Researcher: A methionine flanked by two glycines sits in a loop at this site on the target, a cupredoxin-like domain-containing protein from Actinomycetes.

The target sequence is: MALELAGSPWAASRVAQTVGFSGAPADVAAATVVGGQQMAVITARTGSYSPENVQVRSGVPTTLVVQSVGAQGCVRSFVIRGEQKVLPVHGETRVELGVLQPGRLDYACGMGMYTGVITIV

The starting nanobody is: QVQLQESGGGSVQAGGSLTLSCAASGYKLGPIRSGWFRQAPGKENEGVAAIWDDNALATYADSVKGRFTISRDNAKDTVYLRMNSLKPEDTAIYYCASRFRDPLTVRSYKYWGQGTQVTVSS

Co-folded model of the target and the binder:
């Protein structure tokens, strides 16, 4: 049920999964900066990437972590900056984005049906 | 107003080839991505191929890899789907779709053509 709403629980210091009746799931990009390194996390599931907008800081070396949770179909063909990566059904894929300038970086599945954006501030 | 017009459909025998074209008009911004989709009788729509504006990355459905090639001619605002080694199961109405840069949305394809029939006989 509930499926809890949309997002997934997670991040290293948080409860990895919300089950049952907790409040609305935080569909939150976990962009954190530790030691001059930035990590942003999204979740790939069948039919979606979430959150759909992830905010990160410019000027910081950035890694995008894609967590696959039962991901099947188009979402497994992850396209960002003109490069395609094949995601596992379950597991983690790291994408090194490097130092980003302010702006917007779109990503999508291989056929372009499911999308998201990284907003770089 | 953006319009997409498919052409190049028709009938061929199995093993034959066709090239579909999708001409775009009425837009002021280049497309972010373009794709081809198809619907066979009694089946749901499926993605066939997509081409991305950044570096011309092309992606394909497994059922057409090695047989179909998507390409783009930006000077003509046209996307092509070259279909070789056609099989009866490729019979479908083929639609082109494009996503143009739009500050209000980042969602999937916004513009679709009317479709062109491809029939592959045994």
């Amino acid at each position: 049920m509930a499926l809890e709403l949309a997002g997934s629980p997670w991040a290293a210091s948080r409860v990895a999964q919300t089950v049952g009746f907790s409040g609305a799931p935080a569909d939150v990009a976990a962009a954190t900066v530790v030691g001059g390194q930035q990590m942003a996390v999204i979740t790939a599931r069948t039919g979606s990437y979430s959150p759909e907008n992830v905010q990160v800081r410019s000027g910081v070396p950035t890694t995008l972590v894609v967590q696959s949770v039962g991901a099947q179909g188009c979402v497994r063909s992850f396209v960002i900056r003109g490069e395609q990566k094949v995601l596992p059904v379950h597991g983690e894929t790291r994408v090194e984005l490097g130092v980003l300038q302010p702006g917007r970086l779109d990503y999508a599945c291989g056929m372009g049906m499911y999308t998201g954006v990284i907003t770089i501030v | 107003q953006v319009q997409l017009q498919e052409s190049g459909g028709g009938s061929v025998q199995a093993g034959g080839s066709l090239t579909l074209s999708c001409a775009a008009s009425g837009y002021k911004l280049g497309p972010i991505r373009s794709g081809w989709f198809r619907q066979a009788p009694g089946k749901e729509n499926e993605g066939v191929a997509a081409i991305w504006d950044d570096n011309a990355l092309a992606t394909y459905a497994d059922s057409v890899k090695g047989r179909f090639t998507i390409s783009r001619d930006n000077a003509k605002d046209t996307v092509y789907l070259r279909m070789n080694s056609l099989k009866p199961e490729d019979t479908a109405i083929y639609y082109c779709a494009s996503r143009f840069r739009d500050p209000l949305t980042v969602r999937s394809y916004k513009y679709w053509g009317q479709g062109t029939q491809v029939t592959v006989s045994s």

How do they meet?

Modeller: All structures and binding outcomes here are computed, not measured. That methionine is target M111. Binder Y109, in CDR3, hydrogen-bonds to its backbone, while binder T59 and R33 bond to the backbones of target G110 and G112.

Researcher: What comes of L to Q at position 57, V to L at position 106 and Y to K at position 109?

Modeller: Predicted affinity is lower. Binder L57 originally rests against target V79, V106 makes a backbone hydrogen bond to target T115, and Y109 covers target M111 through M113. Glutamine and lysine may suit the nonpolar contacts poorly, but the variant cannot be placed reliably.

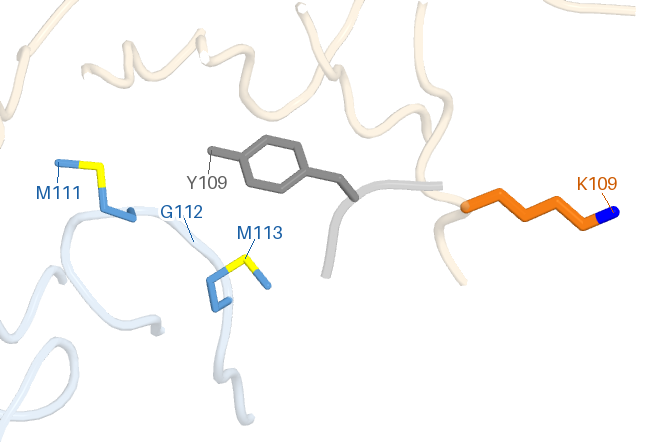
Y to K at position 109, overlaid on the earlier pose, with the old side chain gray, the new orange, and target M111, G112 and M113 blue. In every panel, a dashed line is a polar contact in that particular model; only those that persist from model to model count as bonds in the text.

Researcher: And R to Y at both positions 33 and 107?

Modeller: The pair is expected to reduce affinity. Binder R33, in CDR1, bonds to target G112, whereas R107 only grazes target T115. A rigid ring may be unable to reproduce arginine's backbone hydrogen bond, though the new contacts are uncertain.

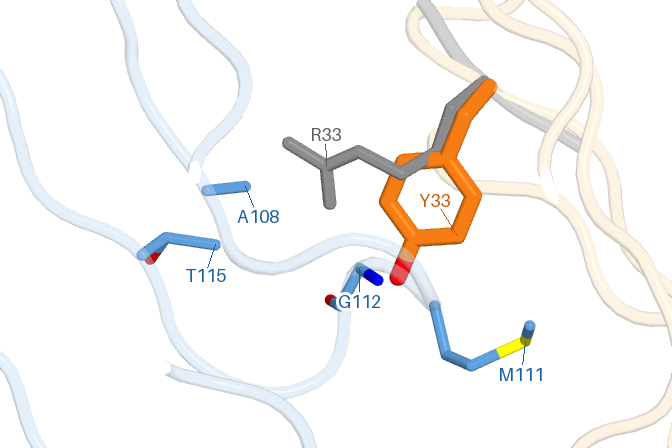
R to Y at position 33, overlaid on the earlier pose near target M111 and G112.

Researcher: What about T to H at position 59 with Y to N at position 109?

Modeller: A predicted loss, with no dependable pose. Both original residues hydrogen-bond to the backbone of the target's methionine loop. Histidine and asparagine can form such bonds too, but probably not with the same reach and geometry.

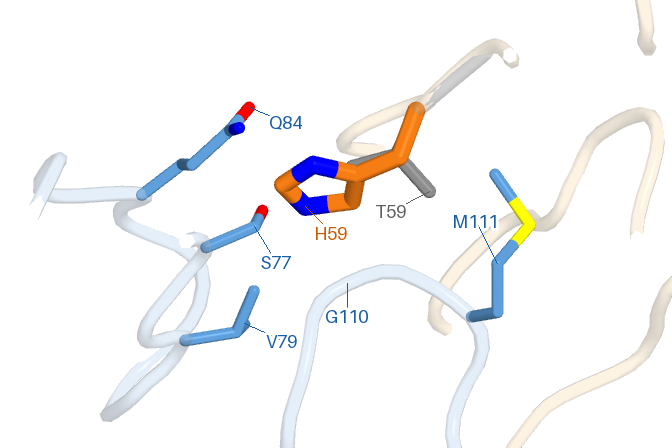
T to H at position 59, overlaid on the earlier pose near target G110 and M111.

Researcher: D to G at position 54, together with Y to G at position 109?

Modeller: This variant is less likely to bind, by the model. Binder D54 only brushes target R81 and G82, so removing the tyrosine ring seems the greater sacrifice. Without a clear placement, that remains an inference.

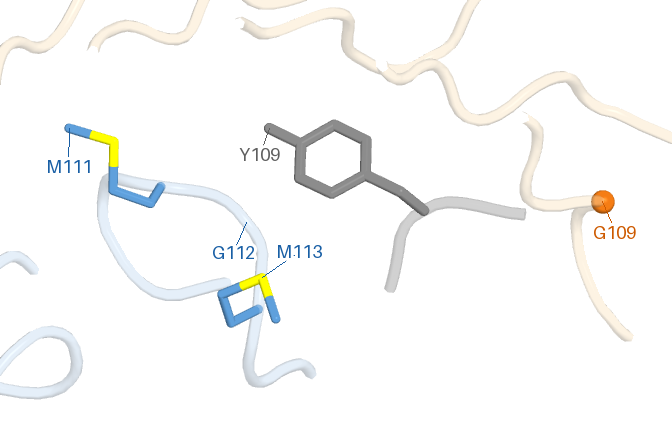
Y to G at position 109, overlaid on the earlier pose beside target M111 through M113.

Researcher: How do V to G at position 106 and Y to E at position 109 fare?

Modeller: They are predicted to diminish binding. Glycine could in principle keep valine's backbone bond to target T115, but may loosen CDR3. Glutamate brings a charge where the ring lay against the target methionines. The resulting arrangement is unresolved.

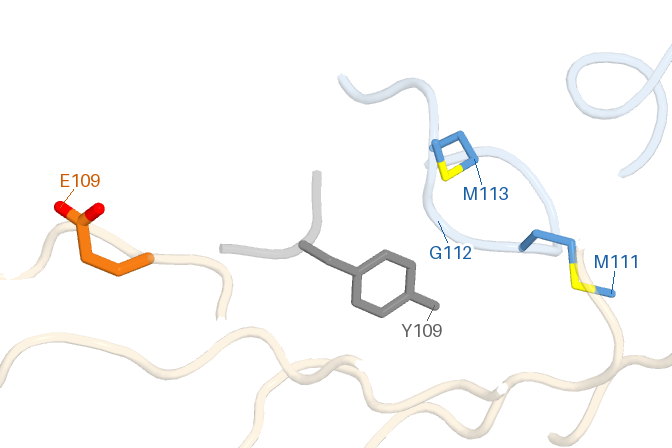
Y to E at position 109, overlaid on the earlier pose beside target M111 through M113.

Researcher: Take R to F at position 33, V to T at position 106 and Y to H at position 109.

Modeller: Predicted affinity is lower, and the pose is uncertain. Threonine resembles valine in shape, but phenylalanine cannot supply arginine's hydrogen bond to target G112, and histidine offers target M111 a smaller ring. Their effects cannot be separated.

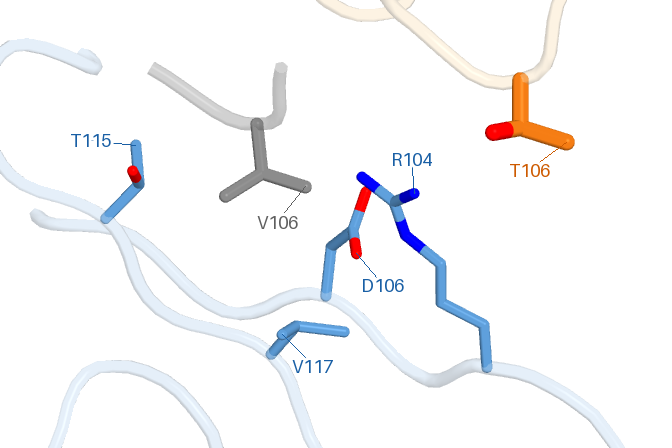
V to T at position 106, overlaid on the earlier pose near target T115 and V117.

Researcher: And V to S at position 106 with Y to H at position 109?

Modeller: Also a predicted loss. Binder R33 is retained, so changing the residues facing target T115 and M111 is enough to leave the placement in doubt. The starting nanobody remains the working design.

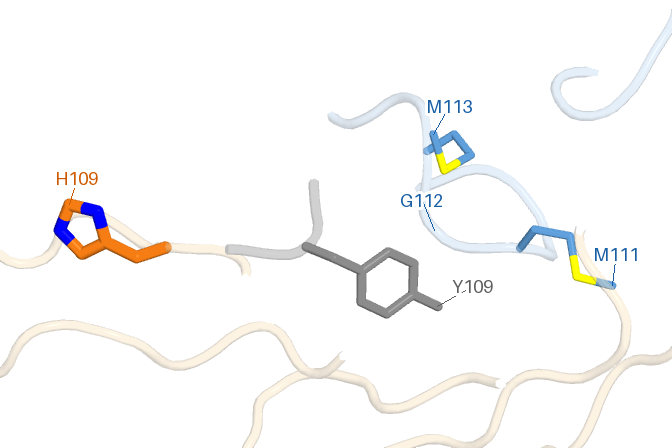
Y to H at position 109, overlaid on the earlier pose beside target M111 through M113.

Researcher: What about D to E at position 54 and N to K at position 55?

Modeller: These CDR2 mutations are expected to enhance affinity. The longer E54 settles against target R81 and G82, which aspartate only skimmed. K55 gives up asparagine's hydrogen bond to the target G82 backbone, but stays against that residue and forms a salt bridge with target E83. Added reach and charge pairing plausibly help, and both mutations enter the working design.

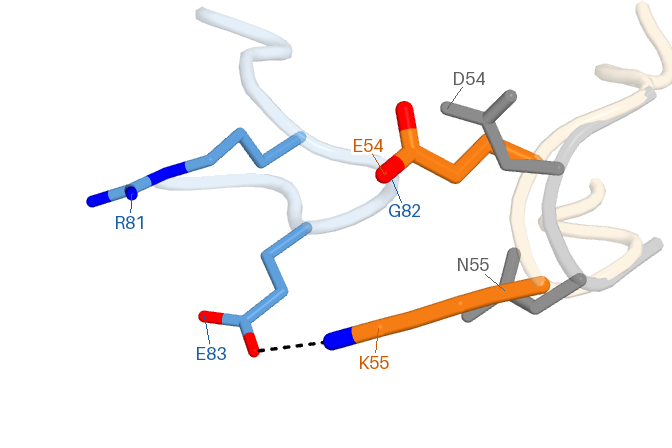
D to E at position 54 and N to K at position 55, with the old binder overlaid on the new pose, beside target R81, G82 and E83.

Researcher: R to G at position 33, R to Y at position 107 and S to N at position 108?

Modeller: By the model, binding is less likely. In the working design, R33 bonds to target G112, R107 now forms a salt bridge with target E4, and S108 meets target M113. Removing both arginines probably forfeits their polar interactions, although no trustworthy pose shows what replaces them.

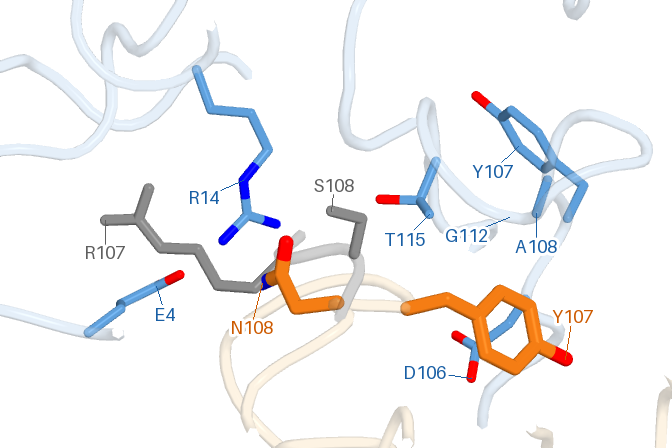
R to Y at position 107 and S to N at position 108, overlaid on the earlier pose near target E4, G112 and T115.

Researcher: What does W to F at position 52 do alone?

Modeller: It gives a predicted gain and is carried forward. Tryptophan touches target V79, A108, G110 and G112, of which phenylalanine keeps V79 and G110. Meanwhile, binder E54 trades its contact with target G82 for a hydrogen bond to the target R81 backbone. The smaller ring may let CDR2 sit more comfortably.

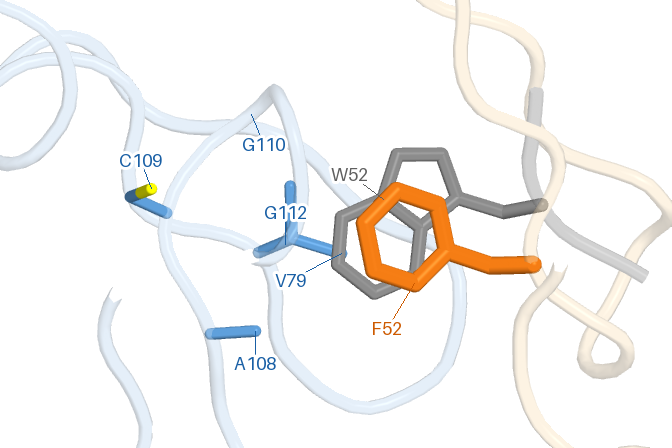
W to F at position 52, beside target V79, A108, G110 and G112.

Researcher: And R to A at position 33 with F to S at position 52?

Modeller: Predicted affinity is much lower. Binder R33 lies against target G112, and F52 against target V79 and G110. Two small replacements probably leave this patch poorly covered, though their positions cannot be established.

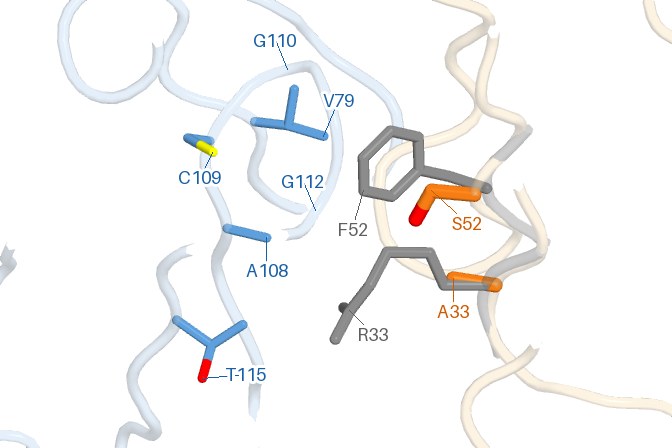
R to A at position 33 and F to S at position 52, overlaid on the earlier pose near target V79, G110 and G112.

Researcher: How about Y to T at position 109 by itself?

Modeller: A large predicted loss. Tyrosine's hydrogen bond and its contacts along target M111 through M113 disappear, and threonine finds no lasting partner. The binder shifts, bringing its R101 near the similarly charged target R104. This isolates tyrosine's value in the working design and suggests that threonine is too short to substitute.

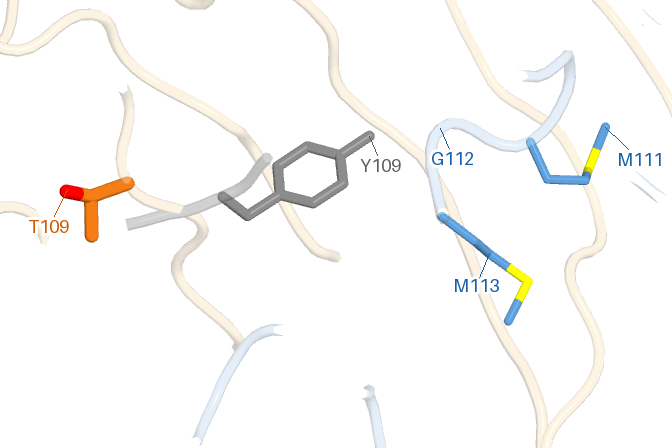
Y to T at position 109, with target M111, G112 and M113.

Researcher: And K to L at position 55?

Modeller: It is expected to reduce affinity sharply. Leucine still meets target G82 but cannot form the salt bridge with target E83. The pose moves and binder E54 loses target R81. New contacts, including binder F37 with target M111 and binder W112 with target M113, do not compensate. The charge pair seems to help position CDR2.

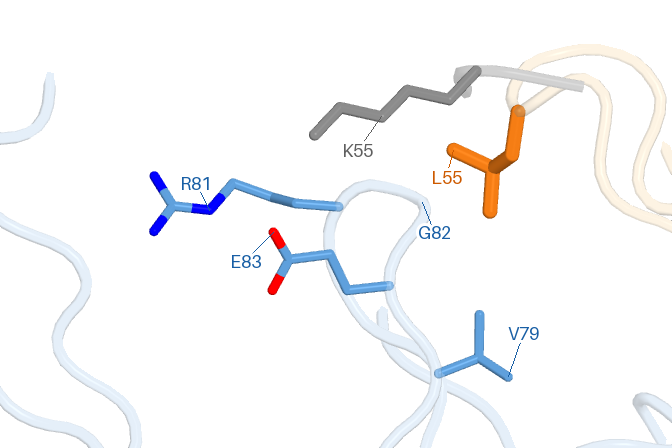
K to L at position 55, with target R81, G82 and E83.

Researcher: Consider K to Q at position 55, R to M at position 107 and S to M at position 108.

Modeller: That variant is far less likely to bind, by the model, and has no settled pose. Binder R107 and S108 make only glancing contacts around target T115. Neutral glutamine cannot keep the salt bridge to target E83, which fits the leucine result, though the new methionines may also contribute.

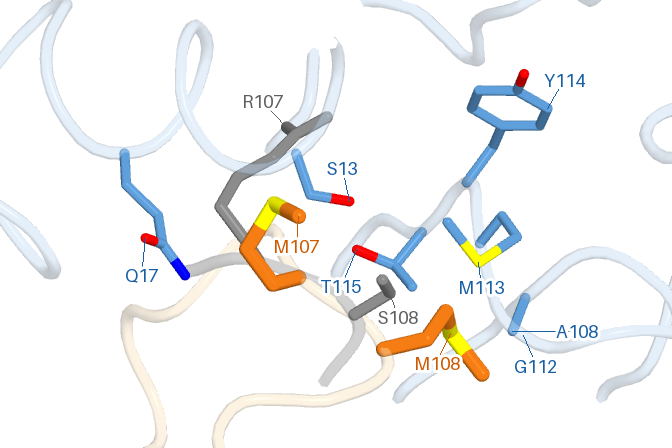
R to M at position 107 and S to M at position 108, overlaid on the earlier pose near target M113 and T115.

Researcher: What follows from T to W at position 59?

Modeller: Predicted affinity is lower. Tryptophan keeps contact with target G110 and adds target M111, with further contacts appearing elsewhere, but threonine's hydrogen bond to the G110 backbone is gone. That bond appears to be worth more than the extra surface.

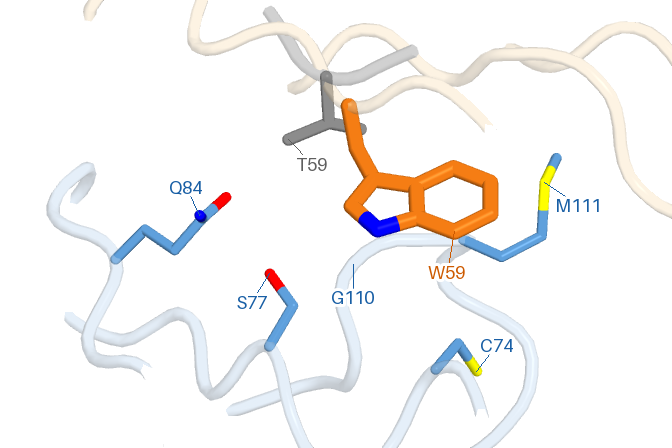
T to W at position 59, with target Q84, G110 and M111.

Researcher: R to V at position 33, R to Y at position 101 and V to R at position 106?

Modeller: Together they are predicted to boost binding, and they join the working design. V33 keeps arginine's contact with target G112. Y101 leans against target R104, where R101 had no stable partner. Binder position 106 goes from brushing target E52 to brushing target N53, V117 and T119.

The pose also shifts: binder I32 reaches target D106, F37 reaches target M111 and F52 reaches target A108, while Y109 lets go of target M111 and G112. Tyrosine plausibly suits a target arginine better than another positive charge does, but no single mutation can take the credit.

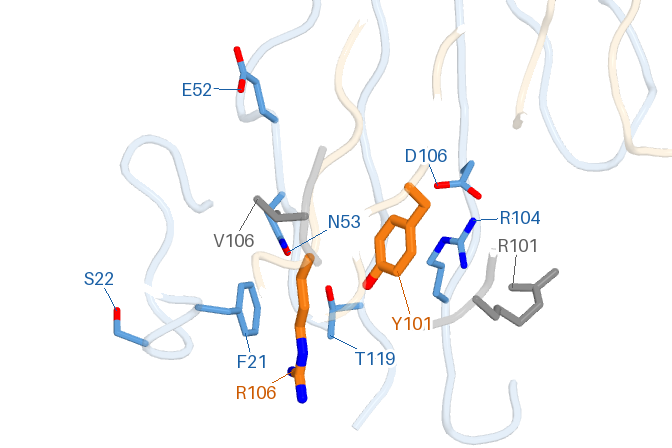
R to Y at position 101 and V to R at position 106, with target E52, N53, R104 and T119.

Researcher: And V to F at position 33, A to P at position 50 and Y to I at position 109?

Modeller: A large predicted loss, so the working design stands. V33 and A50 fit against target G112 and M111, while Y109 now only grazes target Q17. Phenylalanine may crowd the target loop and proline may distort the binder backbone, but there is no reliable pose to confirm either.

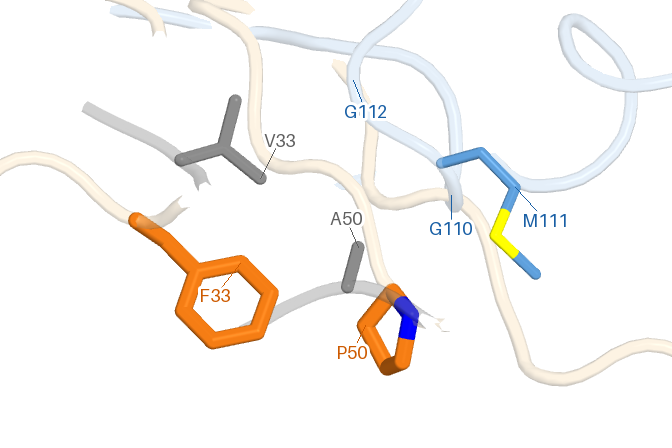
V to F at position 33 and A to P at position 50, overlaid on the earlier pose beside target G110, M111 and G112.

Researcher: Which design comes out best overall?

Modeller: The one carrying V33, F52, E54, K55, Y101 and R106. Its predicted affinity is much higher than the starting nanobody's, with moderate confidence in the modelled interface.

Its sequence is: QVQLQESGGGSVQAGGSLTLSCAASGYKLGPIVSGWFRQAPGKENEGVAAIFDEKALATYADSVKGRFTISRDNAKDTVYLRMNSLKPEDTAIYYCASRFYDPLTRRSYKYWGQGTQVTVSS

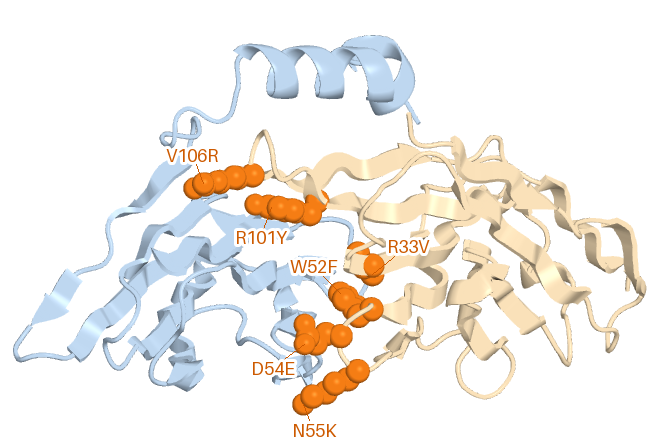
The whole final complex, with the target pale blue, the binder pale orange and side chains that differ from the start as orange spheres.

Researcher: What does this target want from a binder?

Modeller: The predictions favor nonpolar cover for its methionine loop, combined with hydrogen bonds to that loop's backbone. Binder V33, F37 and A50 supply cover, T59 bonds to target G110, and R99 bonds to target G112 and M113. Nearby, binder R99 and S108 both bond to target T115.

In CDR2, they favor a compact aromatic at position 52 against target V79, and a positive side chain at 55 for target E83. Binder E54 beside target R81 and Y101 against target R104 also fit, though each is supported only in combination.

They disfavor a neutral residue at binder position 55, a ring at 59, and shrinking 33 and 52 together. Every variant with an aromatic at 33 is a predicted loss, always alongside other mutations. Tyrosine is best kept at 109: its contacts fade in the final pose, but no variant replacing it is predicted to bind better.